# Tuning a minibinder against a Selenomonas sigma factor

Target, a sigma-70 family RNA polymerase sigma factor from Selenomonas (possibly one domain of it): MNAKEFFQRNYYLEQRVNSRLRRLSDLRQLAGRVTSSLGREPVSGSADVHKLDGTIAKIVDMEREINEEIDRLVDAKRESMAVIRQVEHPDQQLVLELRYLDFKSWPAIAEEMGLSPRWVQTLHERALAAVENIFSQKA

Starting minibinder, 65 residues: MSEEEKKEEIEIILILLEIERETLSKIAKKLKKSGSISPSLLQHLKKLIPSVESAIKKYKKIIKK

The site is largely helical, mixing nonpolar target residues such as Leu21, Leu52 and Ile70 with charged ones such as Glu14, Arg28 and Glu63. The binder meets it with two helices and their connecting loop. All structures here are modeled, so every effect on binding is a prediction, not a measurement. Each variant is built on and compared with the baseline, the best design so far.

## Along the binder's helices and loop

K6Y/L16F is predicted to bind worse than the starting design. In helix 1, binder Lys6 has no steady partner, while Leu16 rests against target Asp53, Ile56 and Val60. The variant cannot be placed reliably on the target, so crowding by the phenyl ring is only a possible explanation.

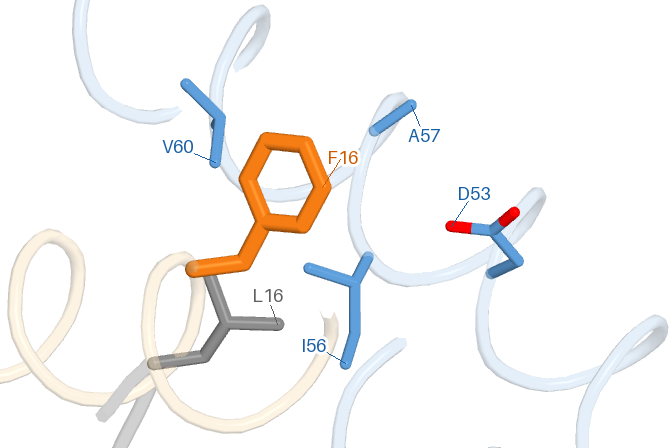
L16F beside target Asp53, Ile56 and Val60, with the old side chain gray, the new one orange and target residues blue. Here and below, any dashes link polar atoms that lie close in one sampled model; the text goes by what most predictions agree on, which may be fewer bonds.

I37L/H44R is a poorer predicted binder. The binder's loop residue Ile37 originally meets target Leu73 and Lys77, and its His44, in helix 2, meets target Leu21 and Arg22. The new contacts are uncertain, but an arginine beside Arg22 could be repelled.

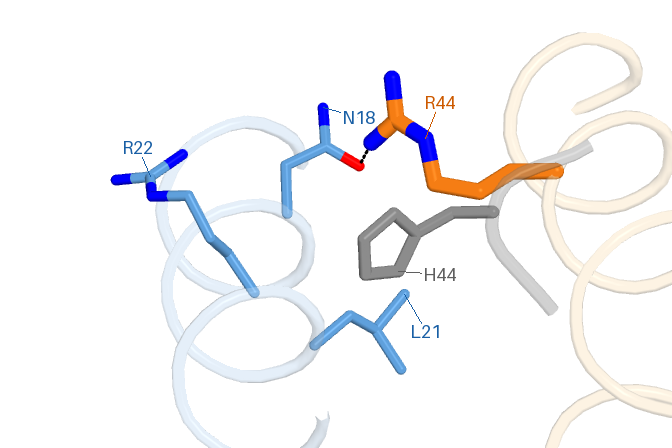
H44R with target Asn18, Leu21 and Arg22.

L24H/S36E is computed to be unfavorable. Binder Leu24 lies against target Glu63, and binder Ser36 grazes target Lys77, Leu101 and Asp102. A glutamate near Asp102 may bring like charges together, though no dependable arrangement emerges to show it.

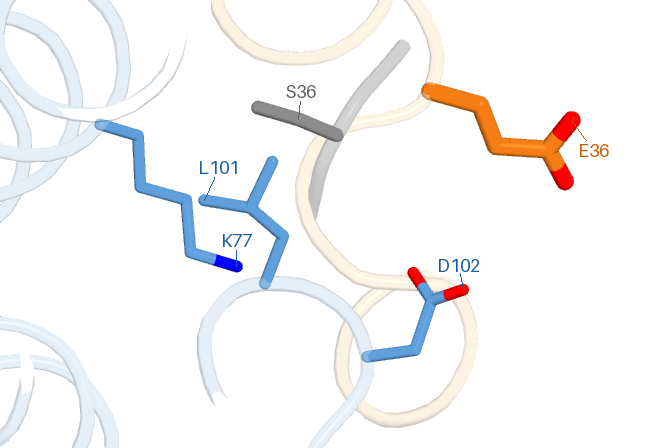
S36E with target Lys77, Leu101 and Asp102.

With L17F/L31F, the design is predicted to bind worse. These helix 1 leucines only brush target Arg28 and Ile70, respectively. Larger rings can fill gaps, but they are also harder to accommodate, and this variant's uncertain placement leaves the cause open.

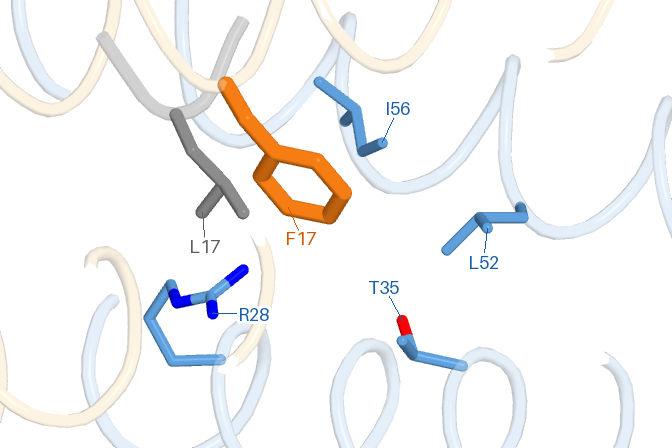
L17F with target Arg28, Thr35, Leu52 and Ile56.

## Around binder Glu20

K6M/E20T/L41V gives a poorer predicted binder. In the baseline, binder Glu20 forms a salt bridge with target Arg28, and binder Leu41 sits against target Glu14, Val17 and Asn18. The new contacts are unresolved, but the shorter threonine and valine may not reach those partners, and threonine has no charge.

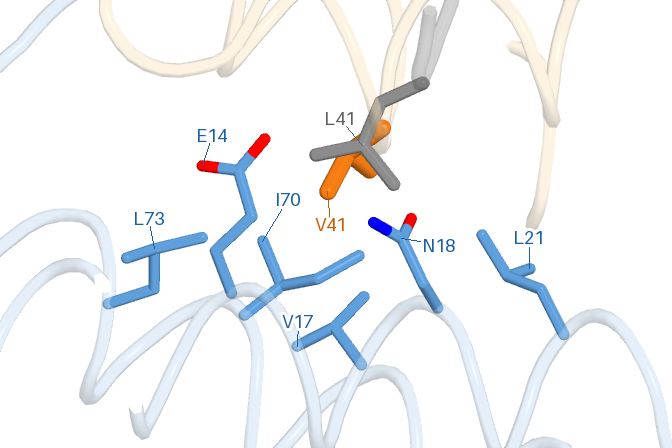
L41V with target Glu14, Val17, Asn18 and Leu21.

E9L/E20Q/S34K is computed to be unfavorable. Binder Glu9 and Glu20 sit near target Asp53 and Glu63, respectively, while binder Ser34 skims target Val74. Removing the acids should ease repulsion, but it also sacrifices the Arg28 salt bridge. That may be the greater cost, although the modeled complex is too uncertain to tell.

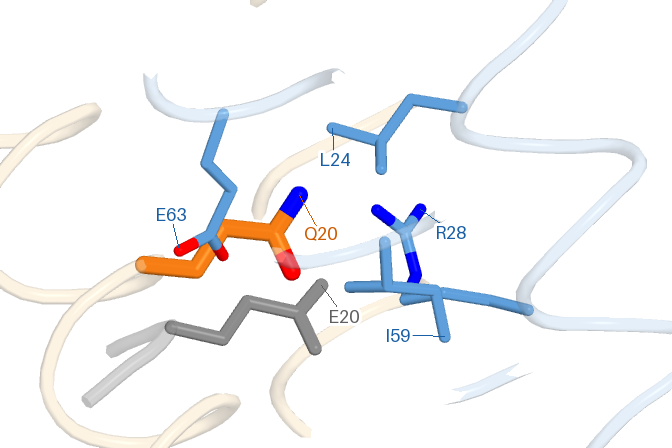
E20Q with target Leu24, Arg28, Ile59 and Glu63.

The pairing L16F/E20Q is predicted to bind worse and has no trustworthy placement. It enlarges the side chain facing target Ile56 and neutralizes the one facing target Arg28. Both swaps appear in earlier unfavorable variants, but neither is tested alone.

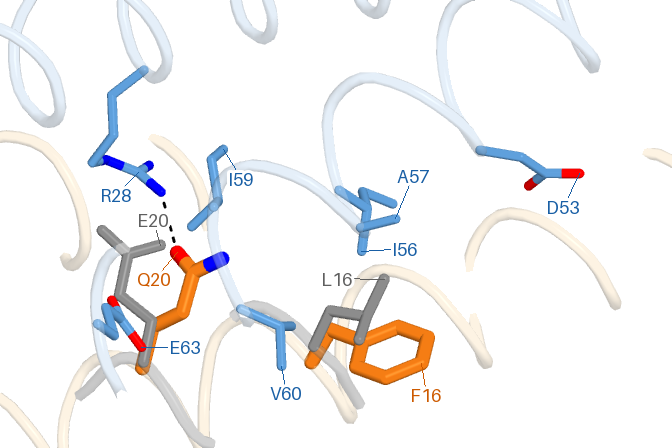
E20Q and L16F with target Arg28, Ile56, Val60 and Glu63.

E20R/L41Q is a poorer predicted binder. Arginine could pair with target Glu63 but would face a like charge in target Arg28, while glutamine puts a polar group where binder Leu41 covers target Val17. Either might hurt, and the new geometry is unresolved.

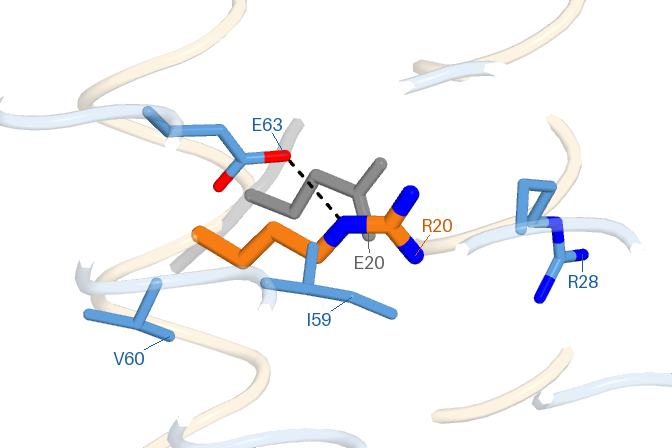
E20R with target Arg28, Ile59, Val60 and Glu63.

## The target surface from Ile70 to Thr35

K26R/I27W/H44Q is predicted to bind far better. Binder Trp27 keeps isoleucine's contacts with target Ile66, Asn67 and Ile70, extends to target Leu21 and Glu63, and hydrogen-bonds to Asn67. An indole offers both a broad nonpolar face and an NH donor, which suits this mixed patch.

Binder Arg26 only grazes Asn67, and Gln44 keeps histidine's partners, so the tryptophan is the likeliest contributor, though it is not isolated. Elsewhere, binder Ser40 gains a hydrogen bond to target Asn18, while binder Thr23 and Leu24 leave Glu63. All three swaps enter the baseline.

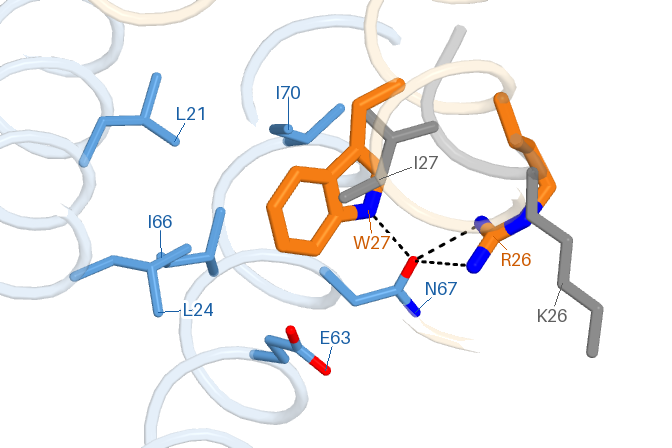
I27W and K26R with target Leu21, Glu63, Ile66, Asn67 and Ile70.

L31K/S34R/Y59F is computed to be strongly unfavorable. In the baseline, binder Leu31 touches target Ile70, binder Ser34 touches target Val74 and Lys77, and binder Tyr59 hydrogen-bonds to target Thr35. No reliable complex emerges. Plausible costs include a charge against Ile70, repulsion from Lys77 and the missing tyrosine hydroxyl.

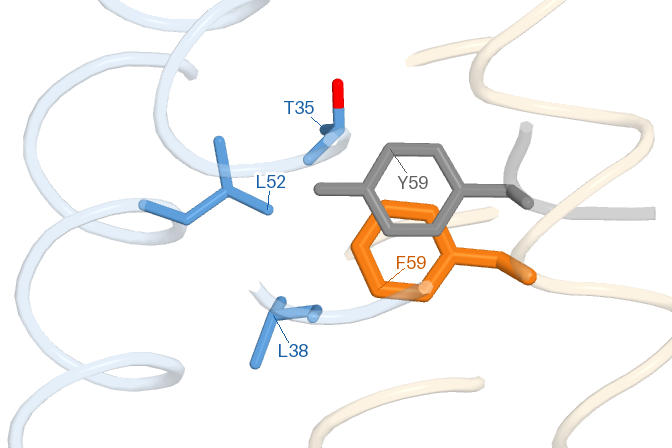
Y59F with target Thr35, Leu38 and Leu52.

L48D/E53K makes a better predicted binder. In helix 2, Leu48 lies on target Leu21, Leu24 and Ser25, whereas Asp48 forms a salt bridge with target Arg28. Binder position 53 has no steady contact before or after. The binder also shifts, bringing its Glu9, Ile13 and Leu17 against target Leu52, Thr35 and Arg28, respectively, and moving Glu9 away from target Asp53. The new charge pair and seating probably outweigh the lost packing, and both swaps carry forward.

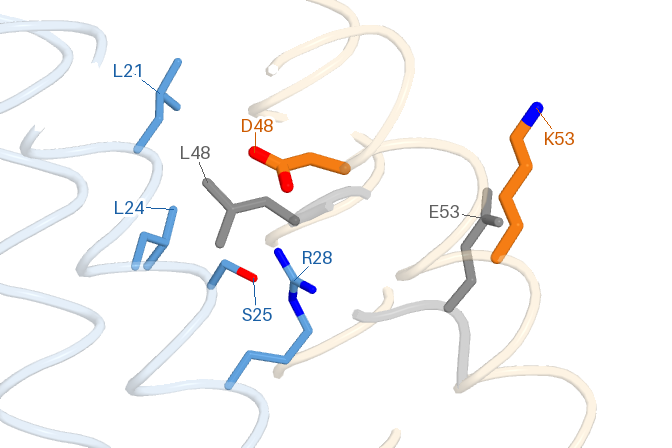
L48D and E53K with target Leu21, Leu24, Ser25 and Arg28.

## The binder's loop and its neighbors

S38H/Q44W is predicted to bind far worse. Binder Ser38 hydrogen-bonds to target Glu14 through both backbone and side chain, and His38 keeps only the backbone bond. Binder Trp44 spreads from target Leu21 onto Arg22 and Ser25, yet binder Glu9, Leu17 and Leu31 each lose packing. The added bulk may disturb the wider fit.

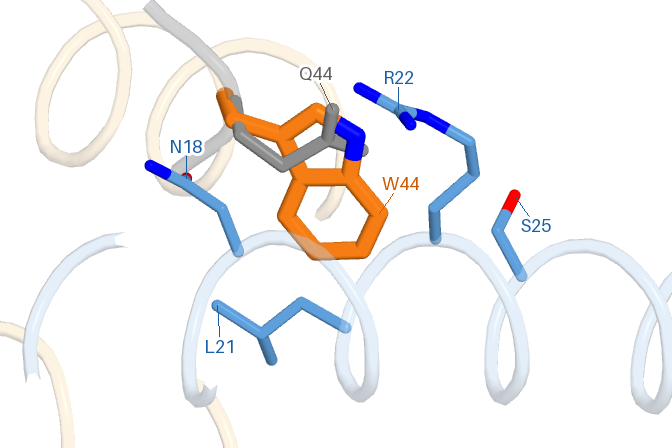
Q44W with target Asn18, Leu21, Arg22 and Ser25.

S36H/S38T is computed to be unfavorable. The loop keeps its hydrogen bonds to target Glu14, Lys77 and Asp102, and adds packing against target Leu101 and Glu14. However, binder Glu9, Glu20 and Leu31 lose touch with target Leu52, Leu24 and Leu73, respectively, which may outweigh the local gains.

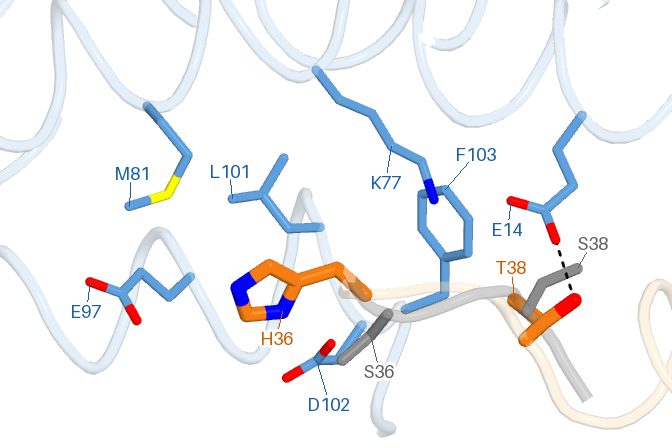
S36H and S38T with target Glu14, Lys77, Leu101, Asp102 and Phe103.

## From the binder's N-terminus to helix 2

With K6Y/E9I, the design is predicted to bind better. Binder Lys6 touches only target Leu38, whereas Tyr6 lies across target Thr35, Leu38 and Gly39 and hydrogen-bonds to the Thr35 backbone. Binder Ile9 only brushes target Leu38 and Leu52. Binder Met1 gains backbone hydrogen bonds with target Glu41 and Pro42, while binder Ile13 leaves Thr35.

Both swaps join the baseline. K6Y was part of a poorer predicted binder with L16F, so its value may depend on the accompanying swap or the shifted seating.

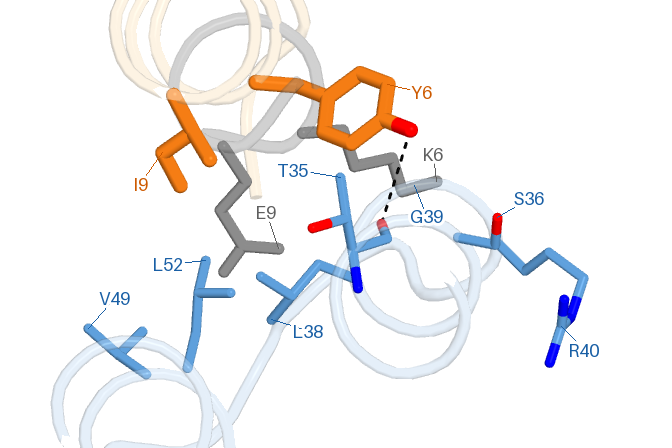
K6Y and E9I with target Thr35, Leu38, Gly39 and Leu52.

E20D/K30F is a much poorer predicted binder. In the baseline, binder Glu20 pairs with target Arg28, and binder Lys30 lies along target Ile70 and Val74 while pairing with Asp71. The new contacts cannot be assigned, but aspartate may be too short for its salt bridge, and phenylalanine cannot form one.

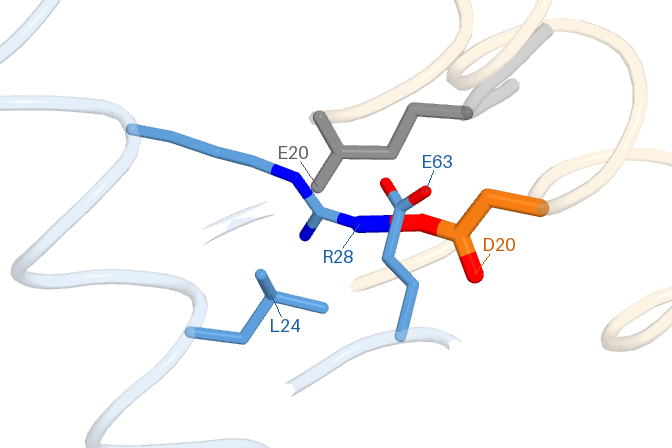
E20D with target Leu24, Arg28 and Glu63.

S38T/Q43K is computed to be about neutral. Binder Thr38 preserves serine's hydrogen bonds to target Glu14, and binder position 43 has no steady partner either way. Threonine adds packing on Glu14, while binder Leu41 loses touch with target Val17. The baseline stays unchanged.

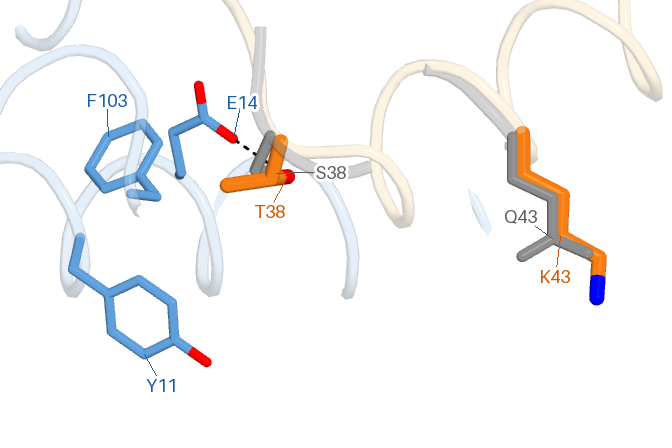
S38T and Q43K with target Tyr11, Glu14 and Phe103.

## The whole interface

The best design carries K6Y/E9I/K26R/I27W/H44Q/L48D/E53K. It has a confidently modeled interface and is predicted to bind far better than the start.

Final sequence: MSEEEYKEIIEIILILLEIERETLSRWAKKLKKSGSISPSLLQQLKKDIPSVKSAIKKYKKIIKK

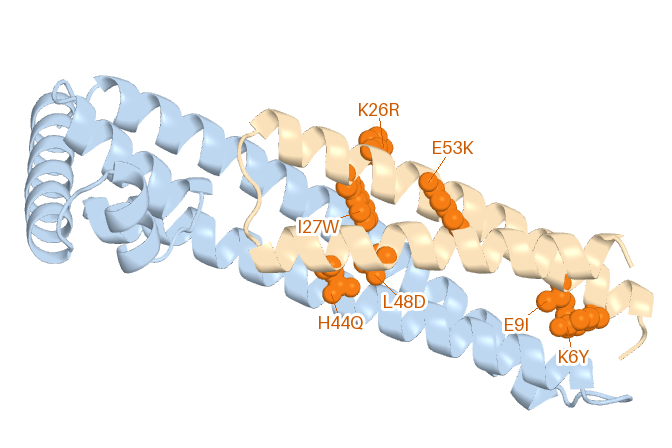
The final complex, with the target pale blue, the binder pale orange and side chains that differ from the start as orange spheres.

For this target, the predictions favor aromatic side chains that also hydrogen-bond: binder Trp27 against target Leu21, Asn67 and Ile70, and binder Tyr6 against target Thr35 and Leu38. They favor complementary charges, with binder Glu20 and Asp48 at target Arg28 and binder Lys30 at target Asp71. In the binder's loop they favor small hydroxyl residues, with Ser36 facing target Asp102 and serine or threonine at 38 facing target Glu14. The best design also keeps its leucines at 16, 17, 31 and 41.

The predictions argue against replacing binder Glu20, putting bulky residues in the loop, or placing arginine or tryptophan at binder position 44. Because every variant combines swaps, these preferences for individual positions remain inferences.